# Minibinder substitutions against chloramphenicol acetyltransferase

Target, chloramphenicol acetyltransferase: MEKKITGYTTVDISQWHRKEHFEAFQSVAQCTYNQTVQLDITAFLKTVKKNKHKFYPAFIHILARLMNAHPEFRMAMKDGELVIWDSVHPCYTVFHEQTETFSSLWSEYHDDFRQFLHIYSQDVACYGENLAYFPKGFIENMFFVSANPWVSFTSFDLNVANMDNFFAPVFTMGKYYTQGDKVLMPLAIQVHHAVCDGFHVGRMLNELQQYCDEWQGGA

Starting binder: RRRRSFSIDSEAFQRFMKAAQNGTPEEVVEEARKLLRETGGDESAKQIVIMMFAPGLLFGSVDLDELFR

In silico complex, binder last:
């Protein structure tokens, strides 16, 4: 796997306003954290169904748009340097019911949903029944989406040892459910505190809610 | 801070990636262990292994404690 289709900018840490915070959480504390919300997908789900789209690629695209809108979700360590990827691509799970296993695929992000959906559909057609963990292989500039469609969780925490310089966001989607006249979906995010503070995650989650409310079915 | 650079072009990583693309789950775990051992637990190698298996923890497919044993 040698796809080097990635551009990036190197961060001059000495000029970065978060220098001391970054160094503390990278070297001393090495802290990740998790946050779970109940996302109101009432309007989004209605528009998805009206346009006969599949929910998963549509939601993945909204997440990918948000990740690509904010540099704090595109940071990584590369060759000893802090970089910001010019773009990041969603890596999502595909569940194999017959074996009860999963694969991870990635699809190239495009701002235009229809272009993204075309790539996603080709990738799923090509690799979706392949039982290997990473049948399409790997690129460096990804973020992660897992689906847990079996549980309407109220809290989800991913606790993995040795996440020292793993800065890519990890999302987990839960089973959506009805509450009153709303449809709510559990959504968990894990981030690394060296690059993301509560403000960054809060801003992103508020924008996510707005994008879901205003989604126009592929525009 | 003098950390050895990990290269995704290394032979160890290429073997691991080949197992991830074409191998059995057991082969993937074994090549991940070899990668981590051969790099002396390099932080970049650990991060890539974690990155590939972290979503799988939700489905019970990987025991990360065994990978770092």
């Amino acid at each position: 796997m040698e796809k080097k289709i990635t551009g990036y900018t190197t961060v001059d840490i000495s000029q970065w306003h978060r220098k001391e915070h970054f160094e503390a959480f990278q070297s001393v504390a090495q802290c990740t954290y998790n946050q779970t919300v109940q996302l109101d997908i009432t309007a989004f789900l209605k528009t998805v169904k009206k346009n006969k789209h599949k929910f998963y690629p549509a939601f993945i695209h909204i997440l990918a748009r948000l990740m690509n809108a904010h540099p704090e979700f595109r940071m990584a360590m590369k060759d000893g340097e802090l970089v910001i990827w010019d773009s990041v691509h969603p890596c999502y799970t595909v569940f194999h019911e017959q074996t009860e296993t999963f694969s991870s695929l990635w699809s190239e992000y495009h701002d235009d949903f229809r272009q993204f959906l075309h790539i996603y559909s080709q990738d799923v057609a090509c690799y979706g029944e392949n039982l290997a963990y990473f049948p399409k292989g790997f690129i460096e500039n990804m973020f992660f989406v897992s689906a847990n469609p079996w549980v309407s969780f109220t809290s989800f925490d991913l606790n993995v040892a040795n996440m020292d310089n793993f800065f890519a966001p990890v999302f987990t989607m839960g089973k959506y459910y009805t509450q009153g006249d709303k449809v709510l979906m559990p959504l968990a995010i894990q981030v690394h505190h060296a690059v993301c503070d509560g403000f960054h995650v809060g801003r992103m989650l508020n924008e996510l809610q707005q994008y879901c409310d205003e989604w126009q079915g592929g525009a | 801070r003098r950390r050895r650079s990990f290269s995704i072009d290394s032979e160890a990583f290429q073997r691991f990636m080949k197992a991830a693309q074409n191998g059995t789950p057991e082969e993937v775990v074994e090549e991940a262990r070899k990668l981590l051992r051969e790099t002396g637990g390099d932080e970049s190698a650990k991060q890539i292994v974690i990155m590939m298996f972290a979503p799988g923890l939700l489905f019970g497919s990987v025991d990360l404690d065994e990978l770092f044993r």

All complexes here are computer models, and the binding outcomes are predicted from them, not measured.

## 1. F6L, Q21K, F53V, L57Q

The binder's F6L, Q21K, F53V and L57Q substitutions are together predicted to reduce affinity. In the starting design, Q21 rests against target G137 and F53 against target Y133, while F6 and L57 make little or no contact. The variant has no reliable placement on the target, so its contacts cannot explain the loss. The starting design remains the baseline.

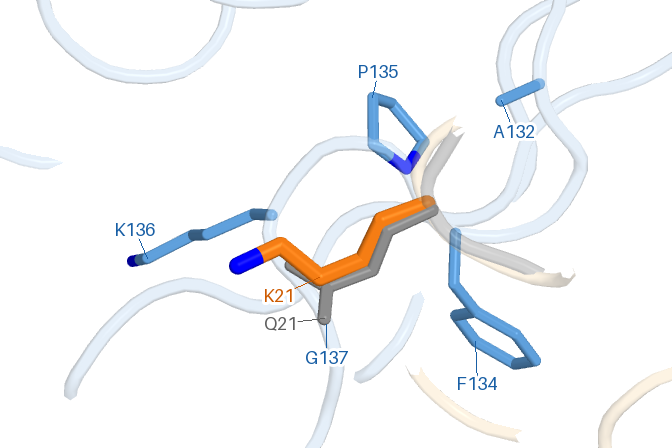
Q21K near target F134, P135 and G137, with the old side chain gray, the new one orange and target residues blue. Each close-up shows one of several predicted models, with close polar atoms joined by dashes; the description keeps to bonds found in a majority of the models.

## 2. I8R, A54M, L58M, F59E

The I8R, A54M, L58M, F59E form is predicted to grip the target much more tightly. Loop residue 8, previously out of contact, now forms salt bridges with target D79 and E140, despite the nearby positive charge of target K78.

In helix 3, A54 only grazed target L158, whereas M54 reaches the hydrophobic patch of F144, M163, F166 and V170. Residue 58 moves from target F156 to S146 and V170, and E59 keeps the contact with target F102 while adding a hydrogen bond to S146. Better nonpolar filling and polar pairing may both contribute. This becomes the baseline.

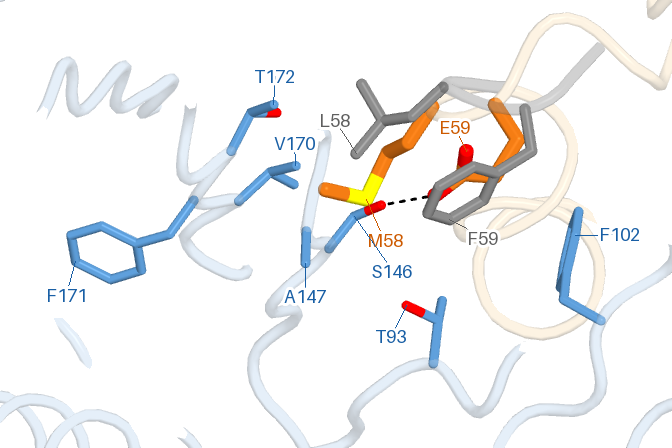
L58M and F59E near target F102, S146 and V170, with the old binder laid onto the new pose.

## 3. M54I, E59Q

With M54I and E59Q in place, the binder is expected to bind worse. The shorter, branched I54 no longer reaches target M163, and Q59 stays against target F102 without the hydrogen bond to S146. Binder R8 and S44 also lose their polar links to target D79. Reach at 54 and charge at 59 could each matter. The baseline stands.

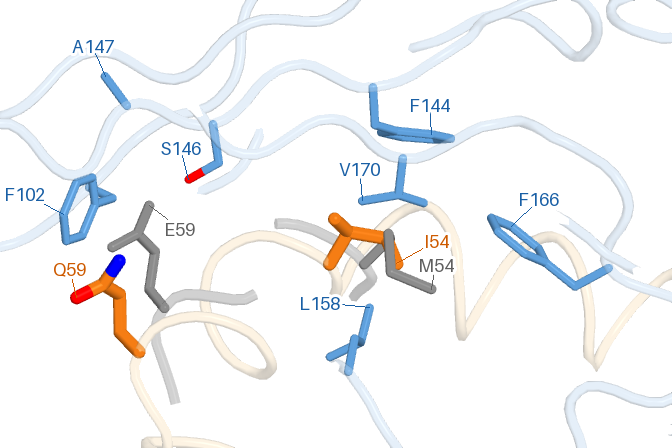
M54I and E59Q near target F102, F144, S146 and F166.

## 4. F16L, P25L

Once F16L and P25L are introduced, the modeled binding is much tighter. Residue 16, in helix 1, has no lasting target contact before or after. In helix 2, L25 lies against target Y133, which proline did not engage, and binder G23 gains a backbone hydrogen bond to the same tyrosine. Covering the aromatic ring with leucine is a plausible benefit, though F16L could act through the binder's fold. Both substitutions join the baseline.

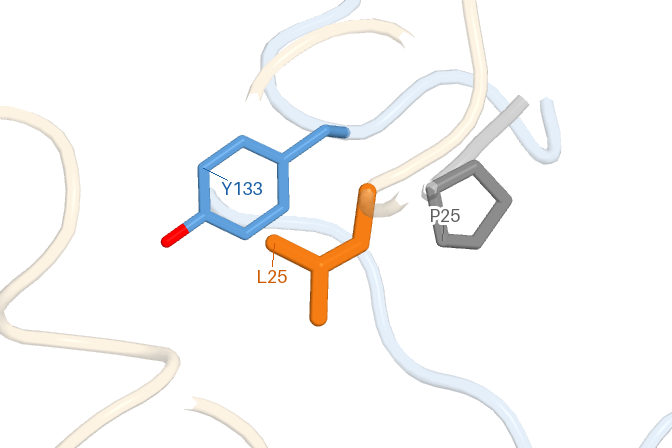
P25L beside target Y133.

## 5. L25H, E43T, E59D, F68R

Following L25H, E43T, E59D and F68R, predicted binding is much weaker. H25 still touches target Y133, and T43 gains contact with target N165. However, the shorter D59 loses the hydrogen bonds that E59 makes to target T93 and S146 in the baseline, suggesting that charge alone is insufficient there. R68 also gives up most of phenylalanine's contact with target N162. None is kept.

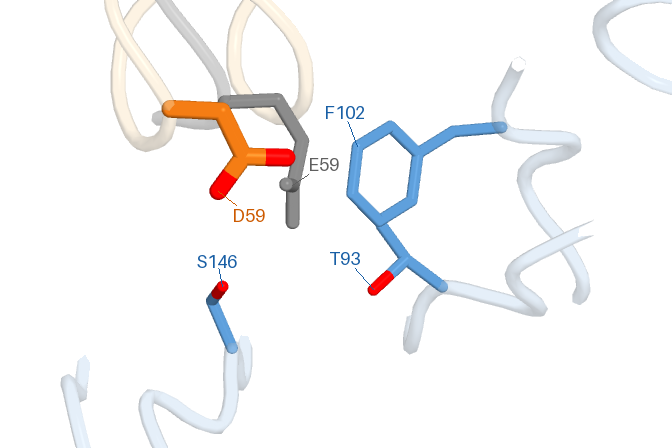
E59D near target T93, F102 and S146.

## 6. E43N, P55I

Compared with the baseline, the E43N, P55I variant is predicted to bind worse. Residue 43 only brushes the target in either form. P55 sits against target S104 and F144, and I55 extends this to C91, Y92, T93 and F102. Meanwhile, binder M51 loses target A168 and M54 loses target M163. The bulkier isoleucine may unsettle its neighbors in helix 3. The baseline is unchanged.

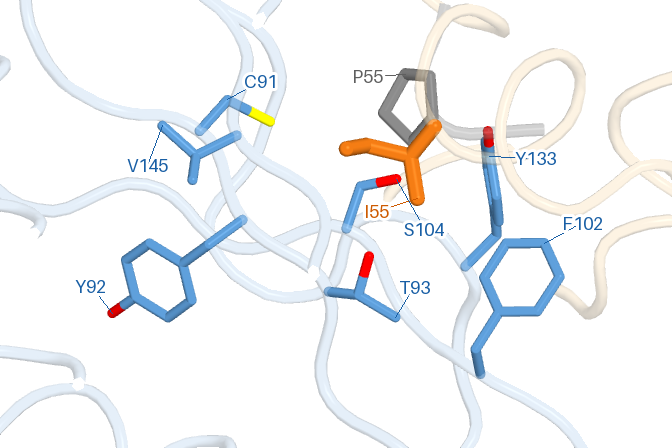
P55I near target C91, T93, F102 and S104.

## 7. I48L, M54G

The I48L, M54G variant is predicted to lower affinity. L48 preserves isoleucine's contacts with target F138 and E140. Glycine, by contrast, removes the side chain that covered target F144, M163, F166 and V170. Binder L57 and M58 pick up some of that surface, but the vacated space and glycine's low helix propensity are likely costs. Neither substitution is retained.

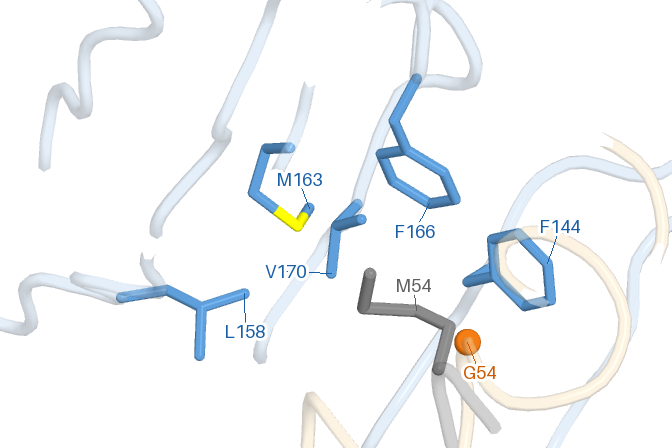
M54G near target F144, M163, F166 and V170.

## 8. A20Y, M51S

The A20Y, M51S form is expected to hold the target far less tightly. Y20 lies against target F134, G137 and F138, but alanine's backbone hydrogen bond to F134 disappears, as does binder G23's to target Y133. M51 spanned target F138, M142, F144, F166 and A168, of which serine reaches only F138. Crowding at 20 and an unfilled pocket at 51 could both be responsible. The baseline stays.

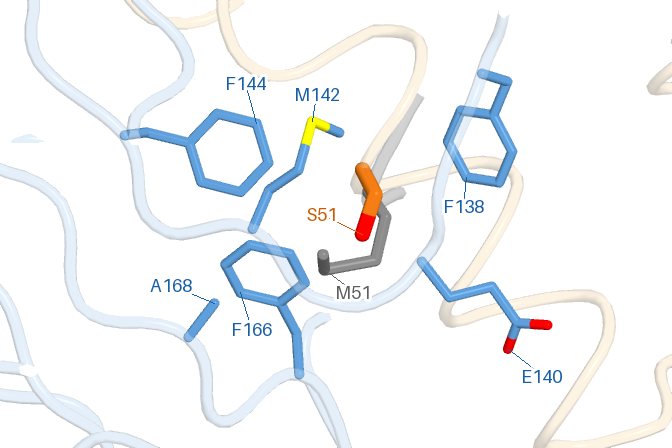
M51S near target F138, M142, F144 and F166.

## 9. Q47E, F53L

With Q47E and F53L, predicted binding is about the same. E47 keeps glutamine's contact with target N165 and adds a hydrogen bond to it, while binder E59 loses its bond to target T93. L53 lies against target Y133 as phenylalanine did, so an aromatic ring seems dispensable here. The substitutions are not carried forward.

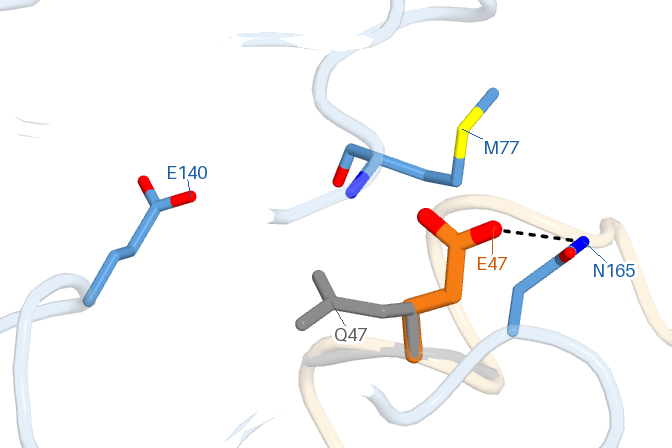
Q47E near target M77, E140 and N165.

## 10. A20L, V28L

Once A20L and V28L are made, the binder is predicted to bind more loosely. L20 keeps the backbone bond to target F134 and adds packing on Y133, F134 and F138, while L28 touches Y133 as valine did. Yet binder G23 and L25 both lose their hold on Y133. The extra bulk may displace them from this target loop. The baseline holds.

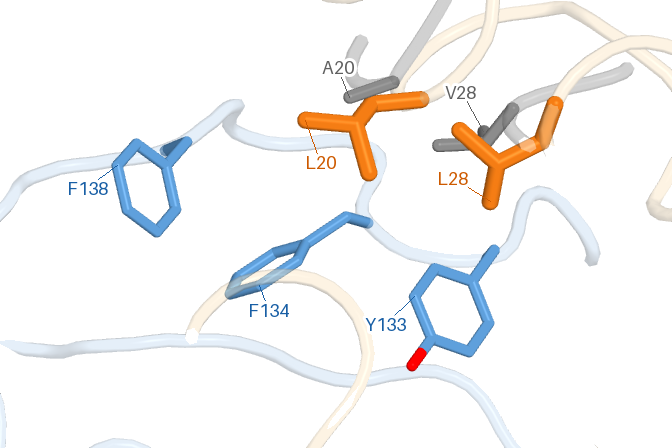
A20L and V28L near target Y133, F134 and F138.

## 11. F6N, I48K, M51I, M58L

Following F6N, I48K, M51I and M58L, modeled binding is far weaker. Residue 6 loses only a faint contact with target D79, and L58 retains target S146 and V170. K48 abandons target F138 and hardly meets E140, while I51 keeps F138 and F166 but misses M142, F144 and A168. Binder R8 also loses its salt bridges. Thinner hydrophobic packing and lost charge pairing probably add up. All are discarded.

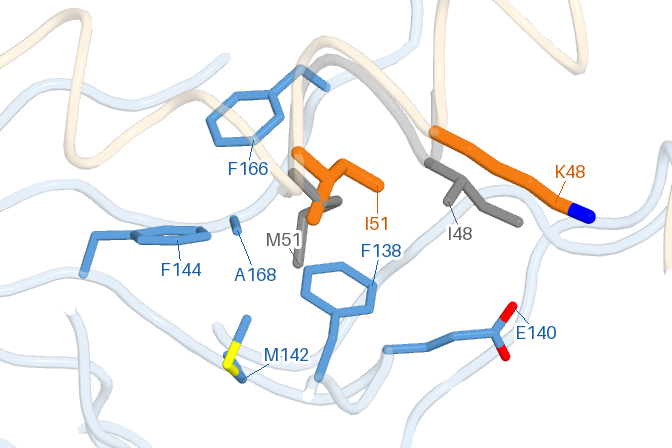
M51I and I48K near target F138, E140, F144 and F166.

## 12. M52V, D65F

Against the baseline, the M52V, D65F variant comes out worse in predicted binding. V52 keeps the backbone hydrogen bond to target Y133 and the contact with F138, but falls short of F134. In helix 4, D65 skimmed target A161, and F65 finds no stable partner. Lost reach at 52 or an unpartnered hydrophobic ring at 65 could explain the decline. Neither is kept.

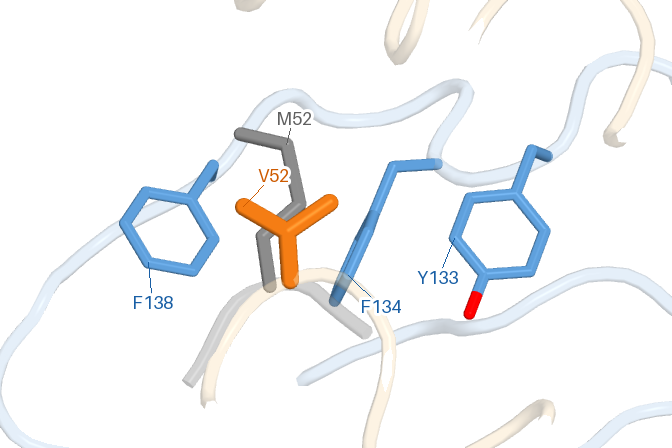
M52V near target Y133, F134 and F138.

## 13. V28T, L57M

The V28T, L57M variant is predicted to enhance affinity. T28 meets target Y133 and M57 meets target V160, just as their predecessors did, so these contacts do not explain the gain. Elsewhere, binder A20 regains a backbone bond to target Y133, L25 reaches target F102, and S44 hydrogen-bonds to target D79, suggesting a subtly better fit. This becomes the baseline.

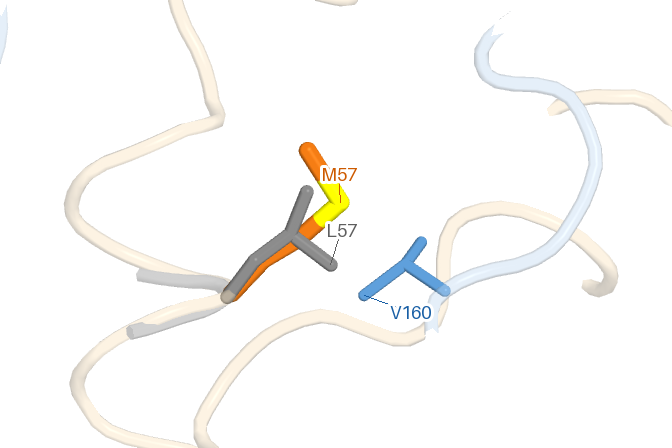
L57M beside target V160.

## 14. N22D, M52R

The N22D, M52R form is predicted to grip the target far less tightly. In the baseline, N22 only skims target A132, while M52 lies against target F134 and F138. The variant yields no dependable bound structure. Forcing a charged arginine against those rings is a plausible cause, though N22D cannot be excluded. The baseline remains.

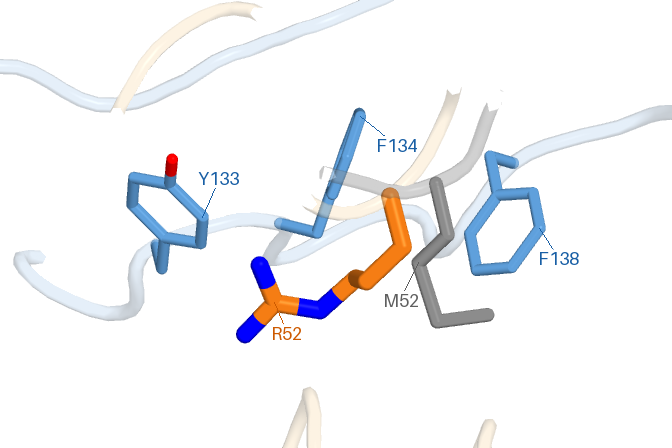
M52R near target Y133, F134 and F138.

## 15. T24S, S44D, M52L, F53L

With T24S, S44D, M52L and F53L, the binder is expected to bind about as well as before. Residue 24 remains marginal to target Y133, and L53 preserves its packing there. L52 keeps target F134 and F138 and adds packing on Y133. D44 trades serine's hydrogen bond to target D79 for a like-charge approach, whose cost may be small or offset. The baseline is retained.

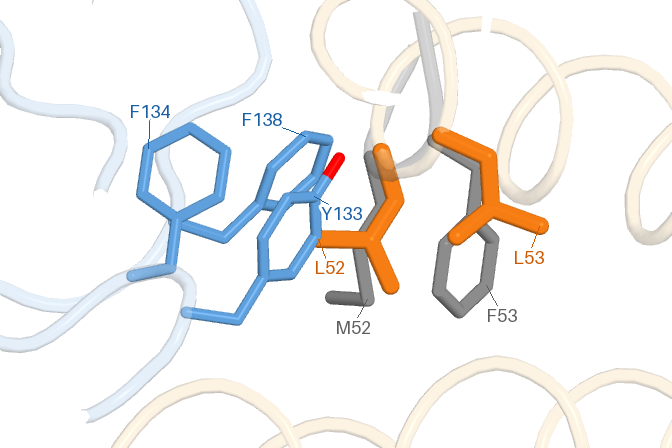
M52L and F53L near target Y133, F134 and F138.

## 16. M52L, F68A

Once M52L and F68A are in place, predicted binding is looser. L52 makes the same contacts as in design 15, while A68 loses phenylalanine's packing on target N162. That comparison points toward F68A, although the accompanying substitutions differ and it is never tested alone. Neither enters the baseline.

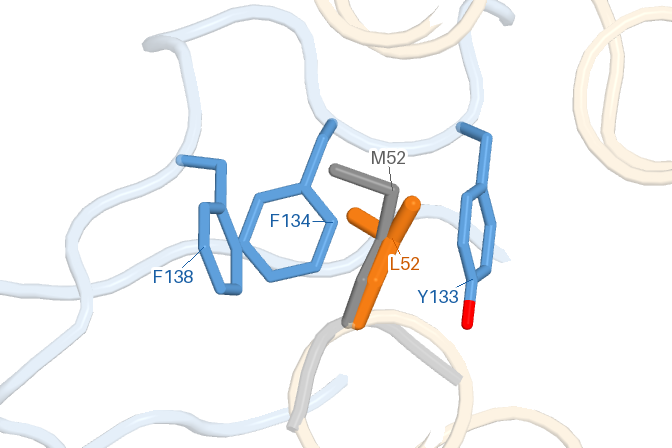
M52L near target Y133, F134 and F138.

## 17. I48F, M51K

Following I48F and M51K, predicted binding is roughly as strong as before. F48 keeps isoleucine's contacts with target F138 and E140. K51 surrenders most of methionine's hydrophobic contacts but retains target F166, forms a salt bridge with E140 and hydrogen-bonds to the M77 backbone. Unlike serine or isoleucine, lysine appears able to compensate through polar partners. The baseline is unchanged.

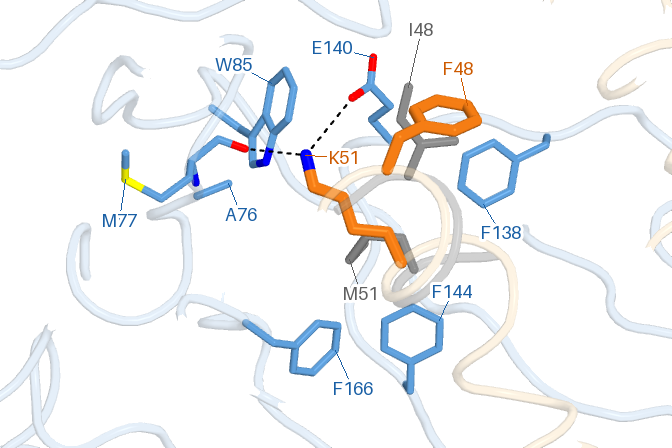
M51K and I48F near target M77, F138, E140 and F166.

## What the predictions favor

Design 13 is the best overall and is predicted to bind far better than the start. It carries I8R, F16L, P25L, V28T, A54M, L57M, L58M and F59E.

Final binder: RRRRSFSRDSEAFQRLMKAAQNGTLEETVEEARKLLRETGGDESAKQIVIMMFMPGMMEGSVDLDELFR

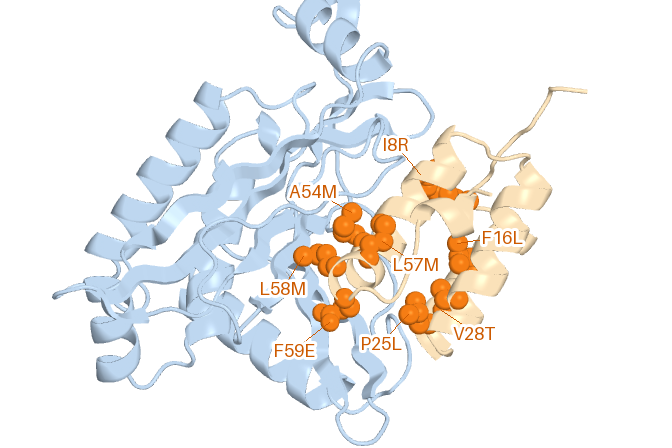
The final complex, with the target pale blue, the binder pale orange and side chains that differ from the start as orange spheres.

Because substitutions come in groups, preferences at single positions are inferences. Helix 3 carries most of the interface. The predictions favor long, flexible side chains at binder positions 51 and 54, over the target surface around F144 and F166. Methionine suits both, and lysine is tolerated at 51, alongside F48, when it pairs with target E140. They also favor hydrophobic residues at 48, 52 and 53 against target Y133, F134 and F138, proline at 55, and methionine at 57 and 58 against target V160 and V170.

Around this core, the models prefer leucine at binder position 25 and small residues at 20 and 28, leaving room for backbone bonds to the target's Y133 loop. Arginine at 8 complements target D79 and E140, glutamate at 59 reaches target T93 or S146, and phenylalanine at 68 covers target N162.

The predictions argue against shortening binder residues 51, 52, 54 or 59, placing positive charge at 48 or 52, removing the ring at 68, and adding bulk at 20 or 55, where new contacts come with the loss of established ones.